Interviewer: The target is a hemerythrin from Desulfovibrio, one of a family of helical proteins known for carrying oxygen on a pair of iron atoms. What makes this surface a hard one to bind?

Designer: It is mixed. Greasy side chains lie along the target's helices, but lysines, an arginine, glutamates and asparagines sit among them. A binder has to cover the grease without burying a charge or a polar group that is left with no partner. Everything said here about how well a design binds comes out of a computer model; none of it has been measured at the bench.

Interviewer: Here are the two chains we start from, each numbered from its first residue.
Target sequence: MPMLEWNESLSINFTEIDDQHKELITMINVLYDMMISNNNSDQDVLNIISDLHTYILEHFGAEVRIMKKYDYPETPAHINEHKEFIAKVNEVENLCNNGAANTSMEILNYLSTWLVQHINDTDKRLGMFIHSQSAN
Starting binder, a minibinder of 85 residues: MKTLTELVEELAYEKAGNKEVFYAYQPDLAYHEEDLDEETREKLYEIKKRIIKIFSKVKDKEESKKKVKELLKEMLEIVKKAENQ

Predicted starting complex, target first:
Amino acid sequence: MPMLEWNESLSINFTEIDDQHKELITMINVLYDMMISNNNSDQDVLNIISDLHTYILEHFGAEVRIMKKYDYPETPAHINEHKEFIAKVNEVENLCNNGAANTSMEILNYLSTWLVQHINDTDKRLGMFIHSQSAN
Amino acid sequence: MKTLTELVEELAYEKAGNKEVFYAYQPDLAYHEEDLDEETREKLYEIKKRIIKIFSKVKDKEESKKKVKELLKEMLEIVKKAENQ
Repeated sequence: MPMLEWNESLSINFTEIDDQHKELITMINVLYDMMISNNNSDQDVLNIISDLHTYILEHFGAEVRIMKKYDYPETPAHINEHKEFIAKVNEVENLCNNGAANTSMEILNYLSTWLVQHINDTDKRLGMFIHSQSAN
Repeated sequence: MKTLTELVEELAYEKAGNKEVFYAYQPDLAYHEEDLDEETREKLYEIKKRIIKIFSKVKDKEESKKKVKELLKEMLEIVKKAENQ
């Protein structure tokens, strides 16, 4: 069973961002599966984390572009949540490097819950703001 | 608020290519980078991908930091040029 599943309740009605959220969910599930199996090298886990860091760069850049395009008033608070997500990914990476797999799994679970809450609250507010601008 | 030049300078010199700090700075960098033209943003993004790959592939922390610092200095020169125009 995957750690996270996409469902339509997670949609913010903005295709580019919804697709990126699906990919983030996929990457977190892959990382989780690798960490619970004992068949992967430390380098394999680090490669997935590297891919996650790269994708986070792309995804947050896309959200910043959208927030600036629409002059979104909650931009500073939204960026602070992005910093929190990055800090948790760094924490998982460091724990994996130090052989603390059980603790890294607990933080990955927290990260997964945090991501769902971020999408359903913070990103949905962005989506609603964007759609309210099209009514003009 | 710090400029993009100031942030990249901090990464290259004060933070000495530190991995966790590099990643933590990215949301602030992204916000400022949206003011740059697309060509400049693409150049910076390609360098960031090279930095991420070094963090993943180079096991020796001092060698990794040295390689990353050189790339951050390259980013700094690109940003300085863009912000002085």

Interviewer: Begin with binder helix 2 and the mutation D to W at position 35. What does the aspartate do?

Designer: D35 forms a salt bridge with the target's K68. In the mutant, the modelled interaction is about unchanged, so the parent stays as it is. W35 packs against K68 instead. Presumably the contact of a large aromatic ring with the lysine makes up for the lost charge pair.

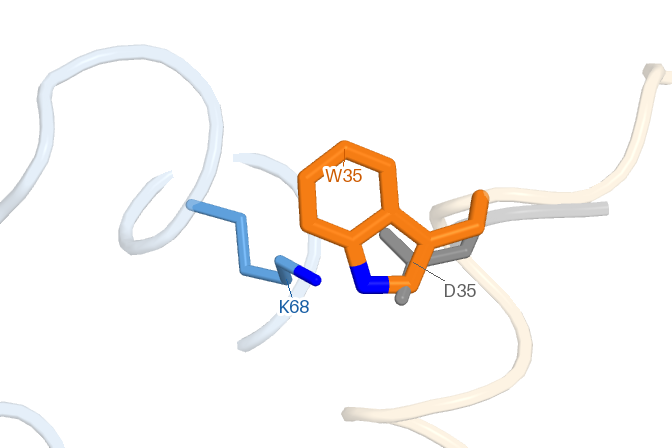
Close-up of D35W, with the old side chain in gray, the new one in orange and the target's K68 in blue. These views use one predicted model apiece and draw its polar contacts as dashes; the discussion ignores those that don't recur across predictions.

Interviewer: Next, on the same helix, P to M at position 27. What is the proline touching?

Designer: P27 rests on the target's H82, K83 and I86. With methionine there, the modelled interaction gets stronger, and M27 is carried into the new parent. It keeps those three contacts and adds F60 and I79. A longer, flexible, greasy side chain probably covers more of this patch. Some contacts elsewhere shift too: binder Y45 now reaches T54, while E20 no longer packs against N90.

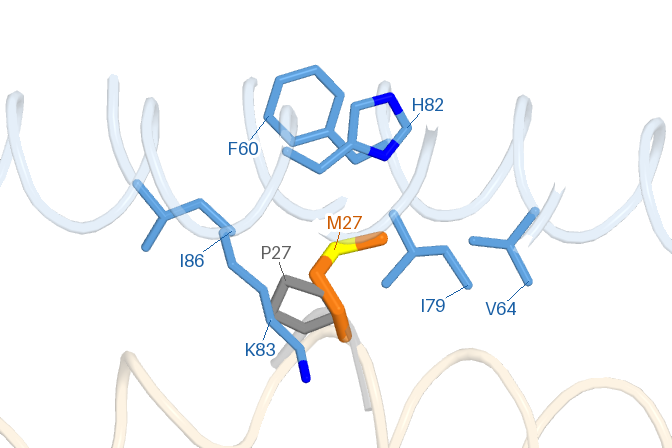
Close-up of P27M beside the target's F60, V64, I79, H82, K83 and I86.

Interviewer: Now Y to N at position 23, also on helix 2.

Designer: Y23 lies against the target's H53, I86 and N90. The modelled interaction gets much weaker in this mutant, and the parent keeps its tyrosine. N23 does hydrogen-bond to H53 and N90, and still touches I86. The likely cost is the aromatic ring, since a small polar side chain covers far less greasy surface.

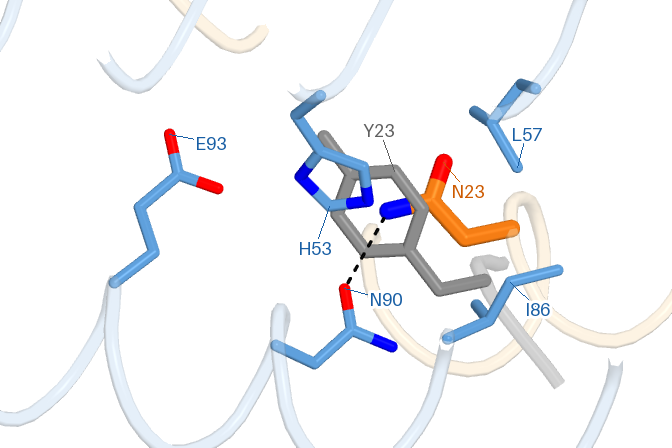
Close-up of Y23N with the target's H53, L57, I86, N90 and E93.

Interviewer: T to S at position 3 is in the loop before the first helix. Does that residue meet the target?

Designer: No, T3 has no steady contact with it. The modelled interaction stays about level, and the parent is kept. S3 makes no steady contact either, which fits a small change away from the interface. The model also places binder R41 near the target's R65, two like charges, with no visible effect on the prediction.

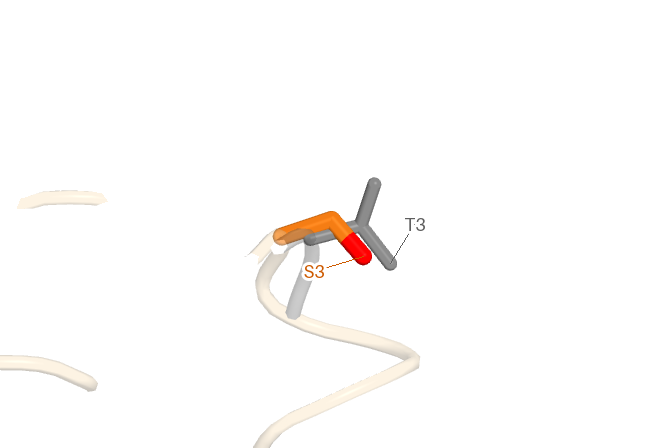
Close-up of T3S, where no target residue is close enough to be drawn.

Interviewer: Back to position 27, this time M to A.

Designer: In the parent, M27 covers F60, I79, H82, K83 and I86 on the target. The mutant's modelled interaction is about the same, so M27 remains. A27 touches only K83, though binder Y31 now also packs against T75 and I79. Those contacts may compensate in part, but the contact list doesn't really explain why so large a cut costs so little.

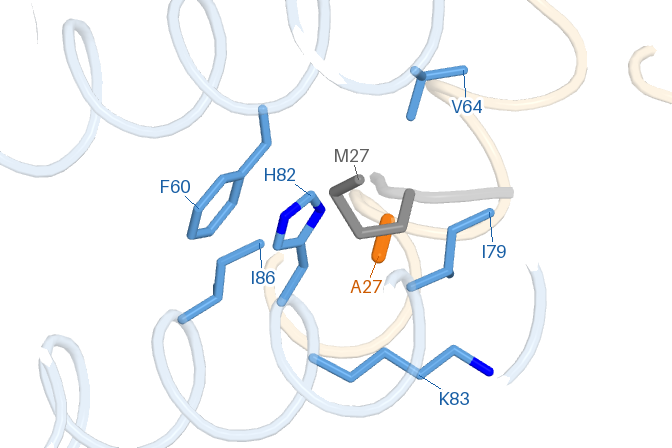
Close-up of M27A beside the target's F60, V64, I79, H82, K83 and I86.

Interviewer: And M to Y at position 27, which puts a ring over the same patch?

Designer: The methionine's five neighbors are the ones just named. Here the modelled interaction gets much weaker, and the parent holds. Y27 touches all five of those residues, so the loss isn't one of reach. A bulky, rigid ring may fit less easily than a flexible chain. Y45's contact with T54 and a hydrogen bond from binder K59 to N97 also disappear.

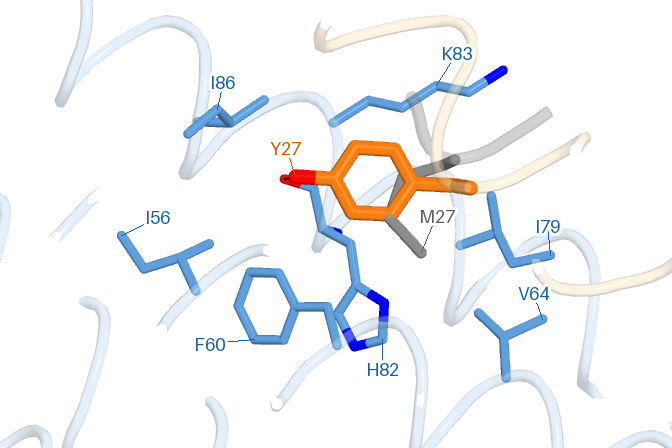
Close-up of M27Y with the target's I56, F60, V64, I79, H82, K83 and I86.

Interviewer: Move to helix 3, and Y to F at position 45. The two differ by a single hydroxyl.

Designer: Y45 packs against the target's T54 and E58, and hydrogen-bonds to E58. Without the hydroxyl, the modelled interaction gets stronger, and F45 joins M27 in the parent. F45 keeps both packing contacts and adds L57. The gain plausibly comes from a greasier ring that has no polar group to satisfy, even though a hydrogen bond is given up.

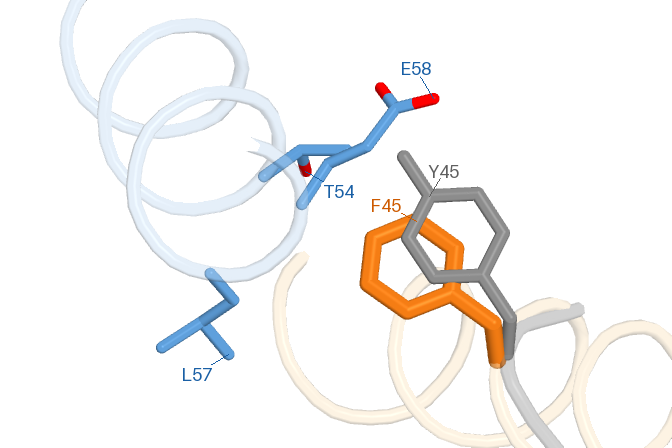
Close-up of Y45F with the target's T54, L57 and E58.

Interviewer: The next mutant carries two mutations: M to D at position 1 and S to A at position 56.

Designer: M1, in the loop, has no steady target contact. S56, on helix 3, hydrogen-bonds through its side chain to the backbone of the target's L46. The modelled interaction comes out about even, and neither mutation is kept. D1 still touches nothing steadily, while A56 makes a hydrogen bond to Q43 through its own backbone. One hydrogen bond replacing another could account for the balance.

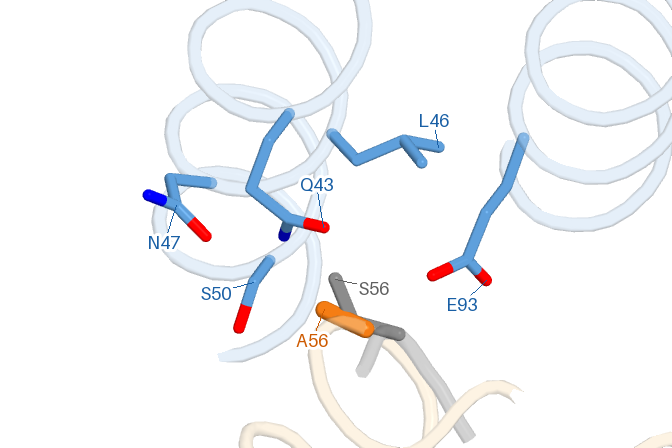
Close-up of S56A with the target's Q43, L46, N47, S50 and E93.

Interviewer: Position 23 again, now Y to L, which is greasy but not aromatic.

Designer: In this parent, Y23 touches L57 as well as H53, I86 and N90. The modelled interaction gets weaker, so the tyrosine stays. L23 holds on to H53, L57 and I86 but loses N90, and nearby K19 and E20 lose their hydrogen bonds to N94. Grease alone does not seem to replace a side chain that is both aromatic and polar.

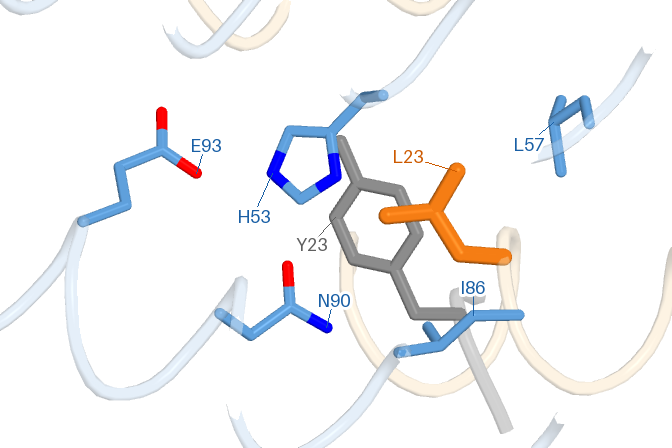
Close-up of Y23L with the target's H53, L57, I86, N90 and E93.

Interviewer: E to R at position 20, on helix 2, reverses a charge.

Designer: E20 hydrogen-bonds to the target's N90 and N94. The mutant shows essentially no change in its modelled interaction, and E20 remains in the parent. R20 has only a marginal contact with N90. Asparagine is uncharged, so reversing the charge here need not cause a clash, and the lost hydrogen bonds seem to count for little in the prediction.

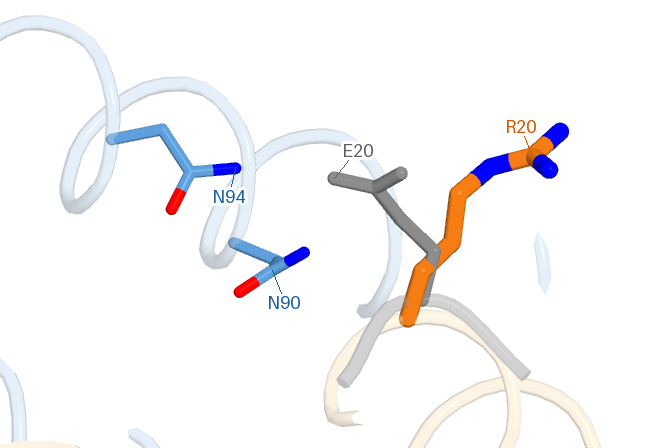
Close-up of E20R with the target's N90 and N94.

Interviewer: M to L at position 27, one greasy side chain for another?

Designer: M27 still spans F60, I79, H82, K83 and I86. The modelled interaction gets weaker with leucine, and the parent is unchanged. L27 touches the same five residues, so the contacts don't explain the drop. Leucine's branched, shorter chain may simply fill the space less well.

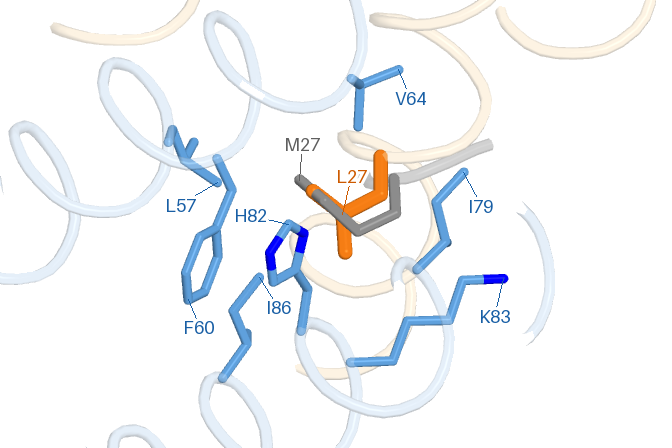
Close-up of M27L with the target's L57, F60, V64, I79, H82, K83 and I86.

Interviewer: If methionine is at home on helix 2, what about F to M at position 45 on helix 3?

Designer: F45 packs against T54, L57 and E58. The modelled interaction is about the same with M45, so the parent keeps the phenylalanine. The new side chain covers L57 and E58 but not T54, while binder K49 gains a salt bridge with E58. Another large, greasy side chain appears to be tolerated here.

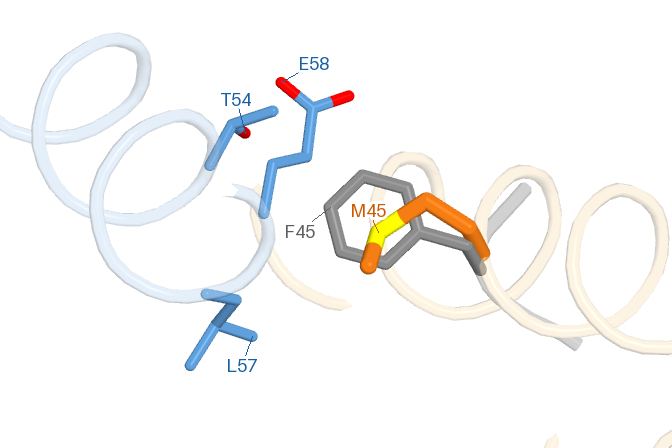
Close-up of F45M with the target's T54, L57 and E58.

Interviewer: And F to D at position 45?

Designer: The same three contacts are at stake. The modelled interaction gets weaker, and F45 stays. D45 makes no steady contact with the target. The small acid gives up the greasy packing, and the nearby E58 carries the same negative charge, so both probably count against it.

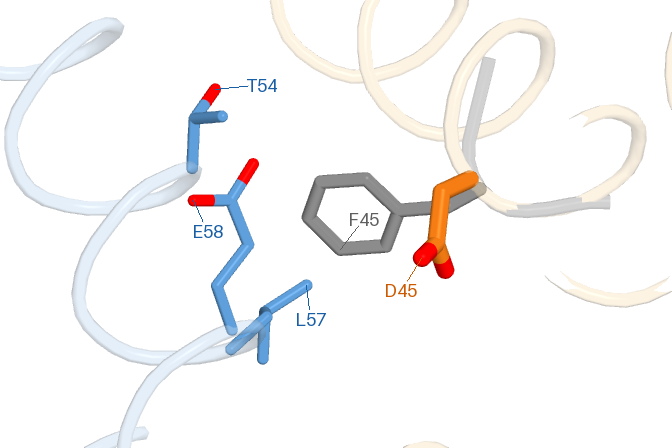
Close-up of F45D with the target's T54, L57 and E58.

Interviewer: Another pair on helix 2: Q to V at position 26 and E to W at position 34.

Designer: Q26 packs against the target's L57, and E34 against R65 and K68. Taken together, the mutations leave the modelled interaction about where it was, and neither is carried forward. V26 still touches L57. W34 packs against G61, V64 and R65, and its side chain hydrogen-bonds to the backbone of G61. Meanwhile binder I52 loses T54, so gains and losses may cancel; the pair can't be separated.

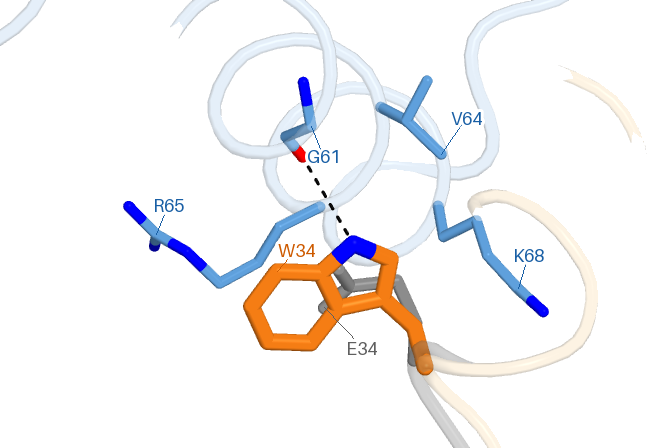
Close-up of E34W with the target's G61, V64, R65 and K68.

Interviewer: I to A at position 52, on helix 3, cuts a side chain down to a stub.

Designer: I52 packs against the target's S50, H53 and T54. The modelled interaction gets much weaker, and the isoleucine is retained. A52 has only faint contact with S50 and T54, and Y23 loses N90. The simplest inference is lost bulk: alanine is too small to fill the space.

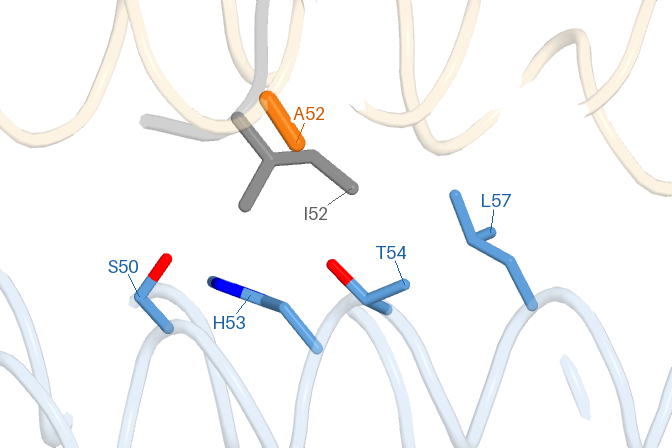
Close-up of I52A with the target's S50, H53, T54 and L57.

Interviewer: S to A at position 56 returns, now with K to E at position 57.

Designer: S56 has its side-chain hydrogen bond to the backbone of L46, and K57 lies at the edge, just reaching Q43 and N47. This double mutant's modelled interaction gets stronger, and both mutations enter the parent. A56 hydrogen-bonds to Q43 through its backbone, while E57 has the same marginal contacts as the lysine. The contacts don't explain the gain. S56A made no difference alongside M1D, which hints at K57E, but no mutant tests that alone.

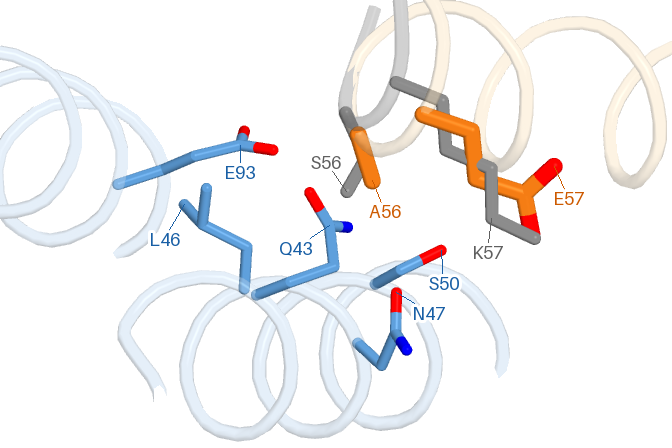
Close-up of S56A and K57E with the target's Q43, L46, N47, S50 and E93.

Interviewer: Two more together: M to I at position 27, and A back to S at position 56.

Designer: M27 has its usual five neighbors, and A56 its backbone hydrogen bond to Q43. The modelled interaction gets much weaker, and the parent keeps both residues. I27 touches the same five residues, whereas S56 loses the hydrogen bond and only grazes Q43, L46, N47 and S50. Isoleucine's stiffer, branched chain may be part of it, but the two mutations can't be told apart.

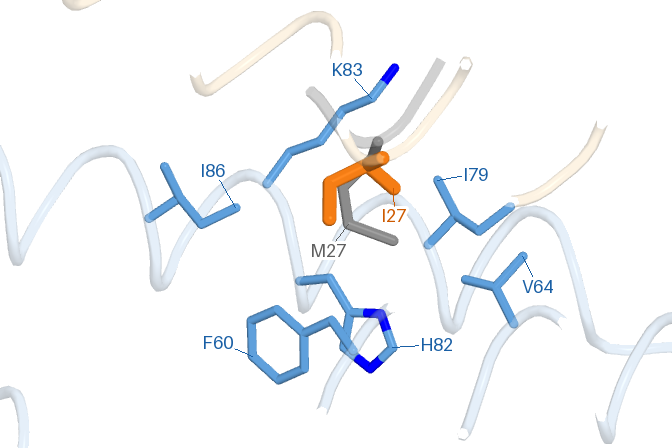
Close-up of M27I with the target's F60, V64, I79, H82, K83 and I86.

Interviewer: M to L at position 27 again, in the present parent?

Designer: The methionine's contacts are as before. The modelled interaction gets much weaker, a larger drop than leucine showed in the earlier parent, and M27 stays. L27 again reaches all five residues, so a contact list misses whatever matters. Poorer fit of the shorter, branched chain remains a guess.

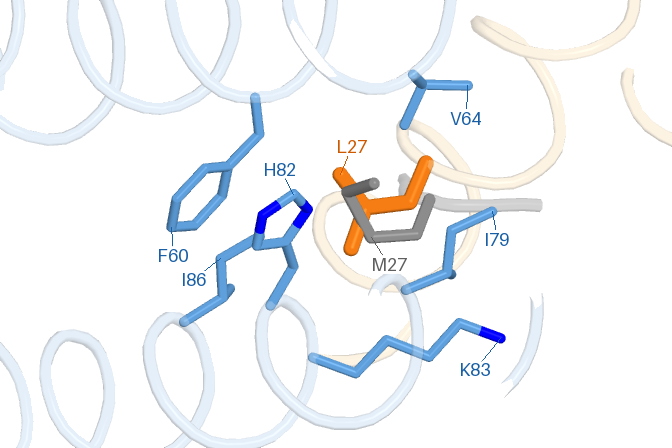
Close-up of M27L with the target's F60, V64, I79, H82, K83 and I86.

Interviewer: And F to Y at position 45, which restores the original hydroxyl?

Designer: F45 is packed against T54, L57 and E58. The modelled interaction gets weaker, and the parent keeps F45. Y45 regains its hydrogen bond to E58 but loses L57. That mirrors the earlier swap, and again suggests that greasy contact is worth more here than the hydrogen bond.

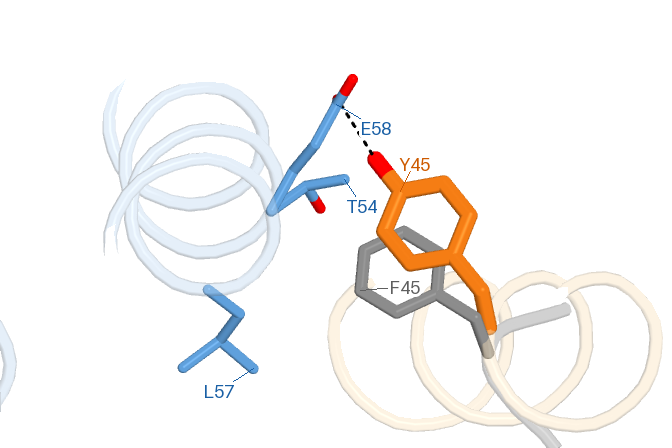
Close-up of F45Y with the target's T54, L57 and E58.

Interviewer: Which design stands as the best overall?

Designer: The parent as it now is, with four mutations from the start: P27M, Y45F, S56A and K57E. Its modelled interaction is much stronger than the starting design's, and the model is confident of the interface. Whether it binds in reality is unknown.
Final binder: MKTLTELVEELAYEKAGNKEVFYAYQMDLAYHEEDLDEETREKLFEIKKRIIKIFAEVKDKEESKKKVKELLKEMLEIVKKAENQ

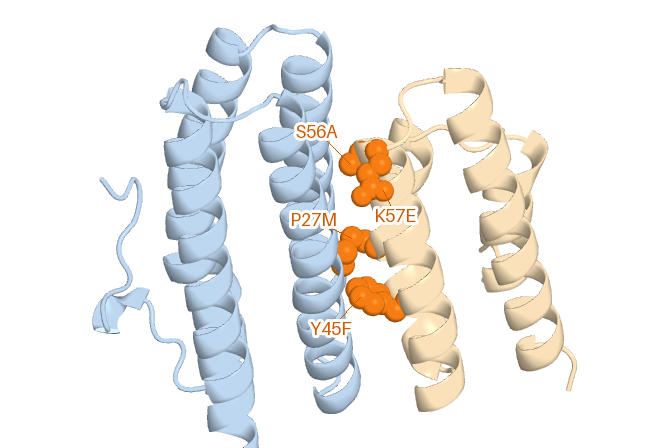
The whole final complex, with the target in pale blue, the binder in pale orange and the side chains that differ from the start as orange spheres.

Interviewer: So what does this target want from a binder?

Designer: The predictions favor greasy bulk, chosen position by position. At 27, over F60, I79 and I86, they favor a long, flexible methionine. Alanine comes out level with it in one parent, but tyrosine and leucine do worse, as does isoleucine, though that was tested only with A56S. Touching the right residues is therefore not enough.

At 23, beside H53, I86 and N90, they favor tyrosine, which is aromatic and polar at once; asparagine and leucine each lack part of that. At 52, against S50, H53 and T54, isoleucine's bulk matters and alanine is too small. At 45, near L57 and E58, phenylalanine or methionine suits, while tyrosine's hydroxyl and aspartate's charge are best avoided.

The polar rim looks more forgiving. Changing D35 or E20 costs little in the model, and so does changing E34 together with Q26. The salt bridges from K19 to E93 and from D28 to K83 are sensible to keep, but no mutant tests them directly. At 56 and 57, alanine with glutamate is favored as a pair, for reasons the contacts leave open.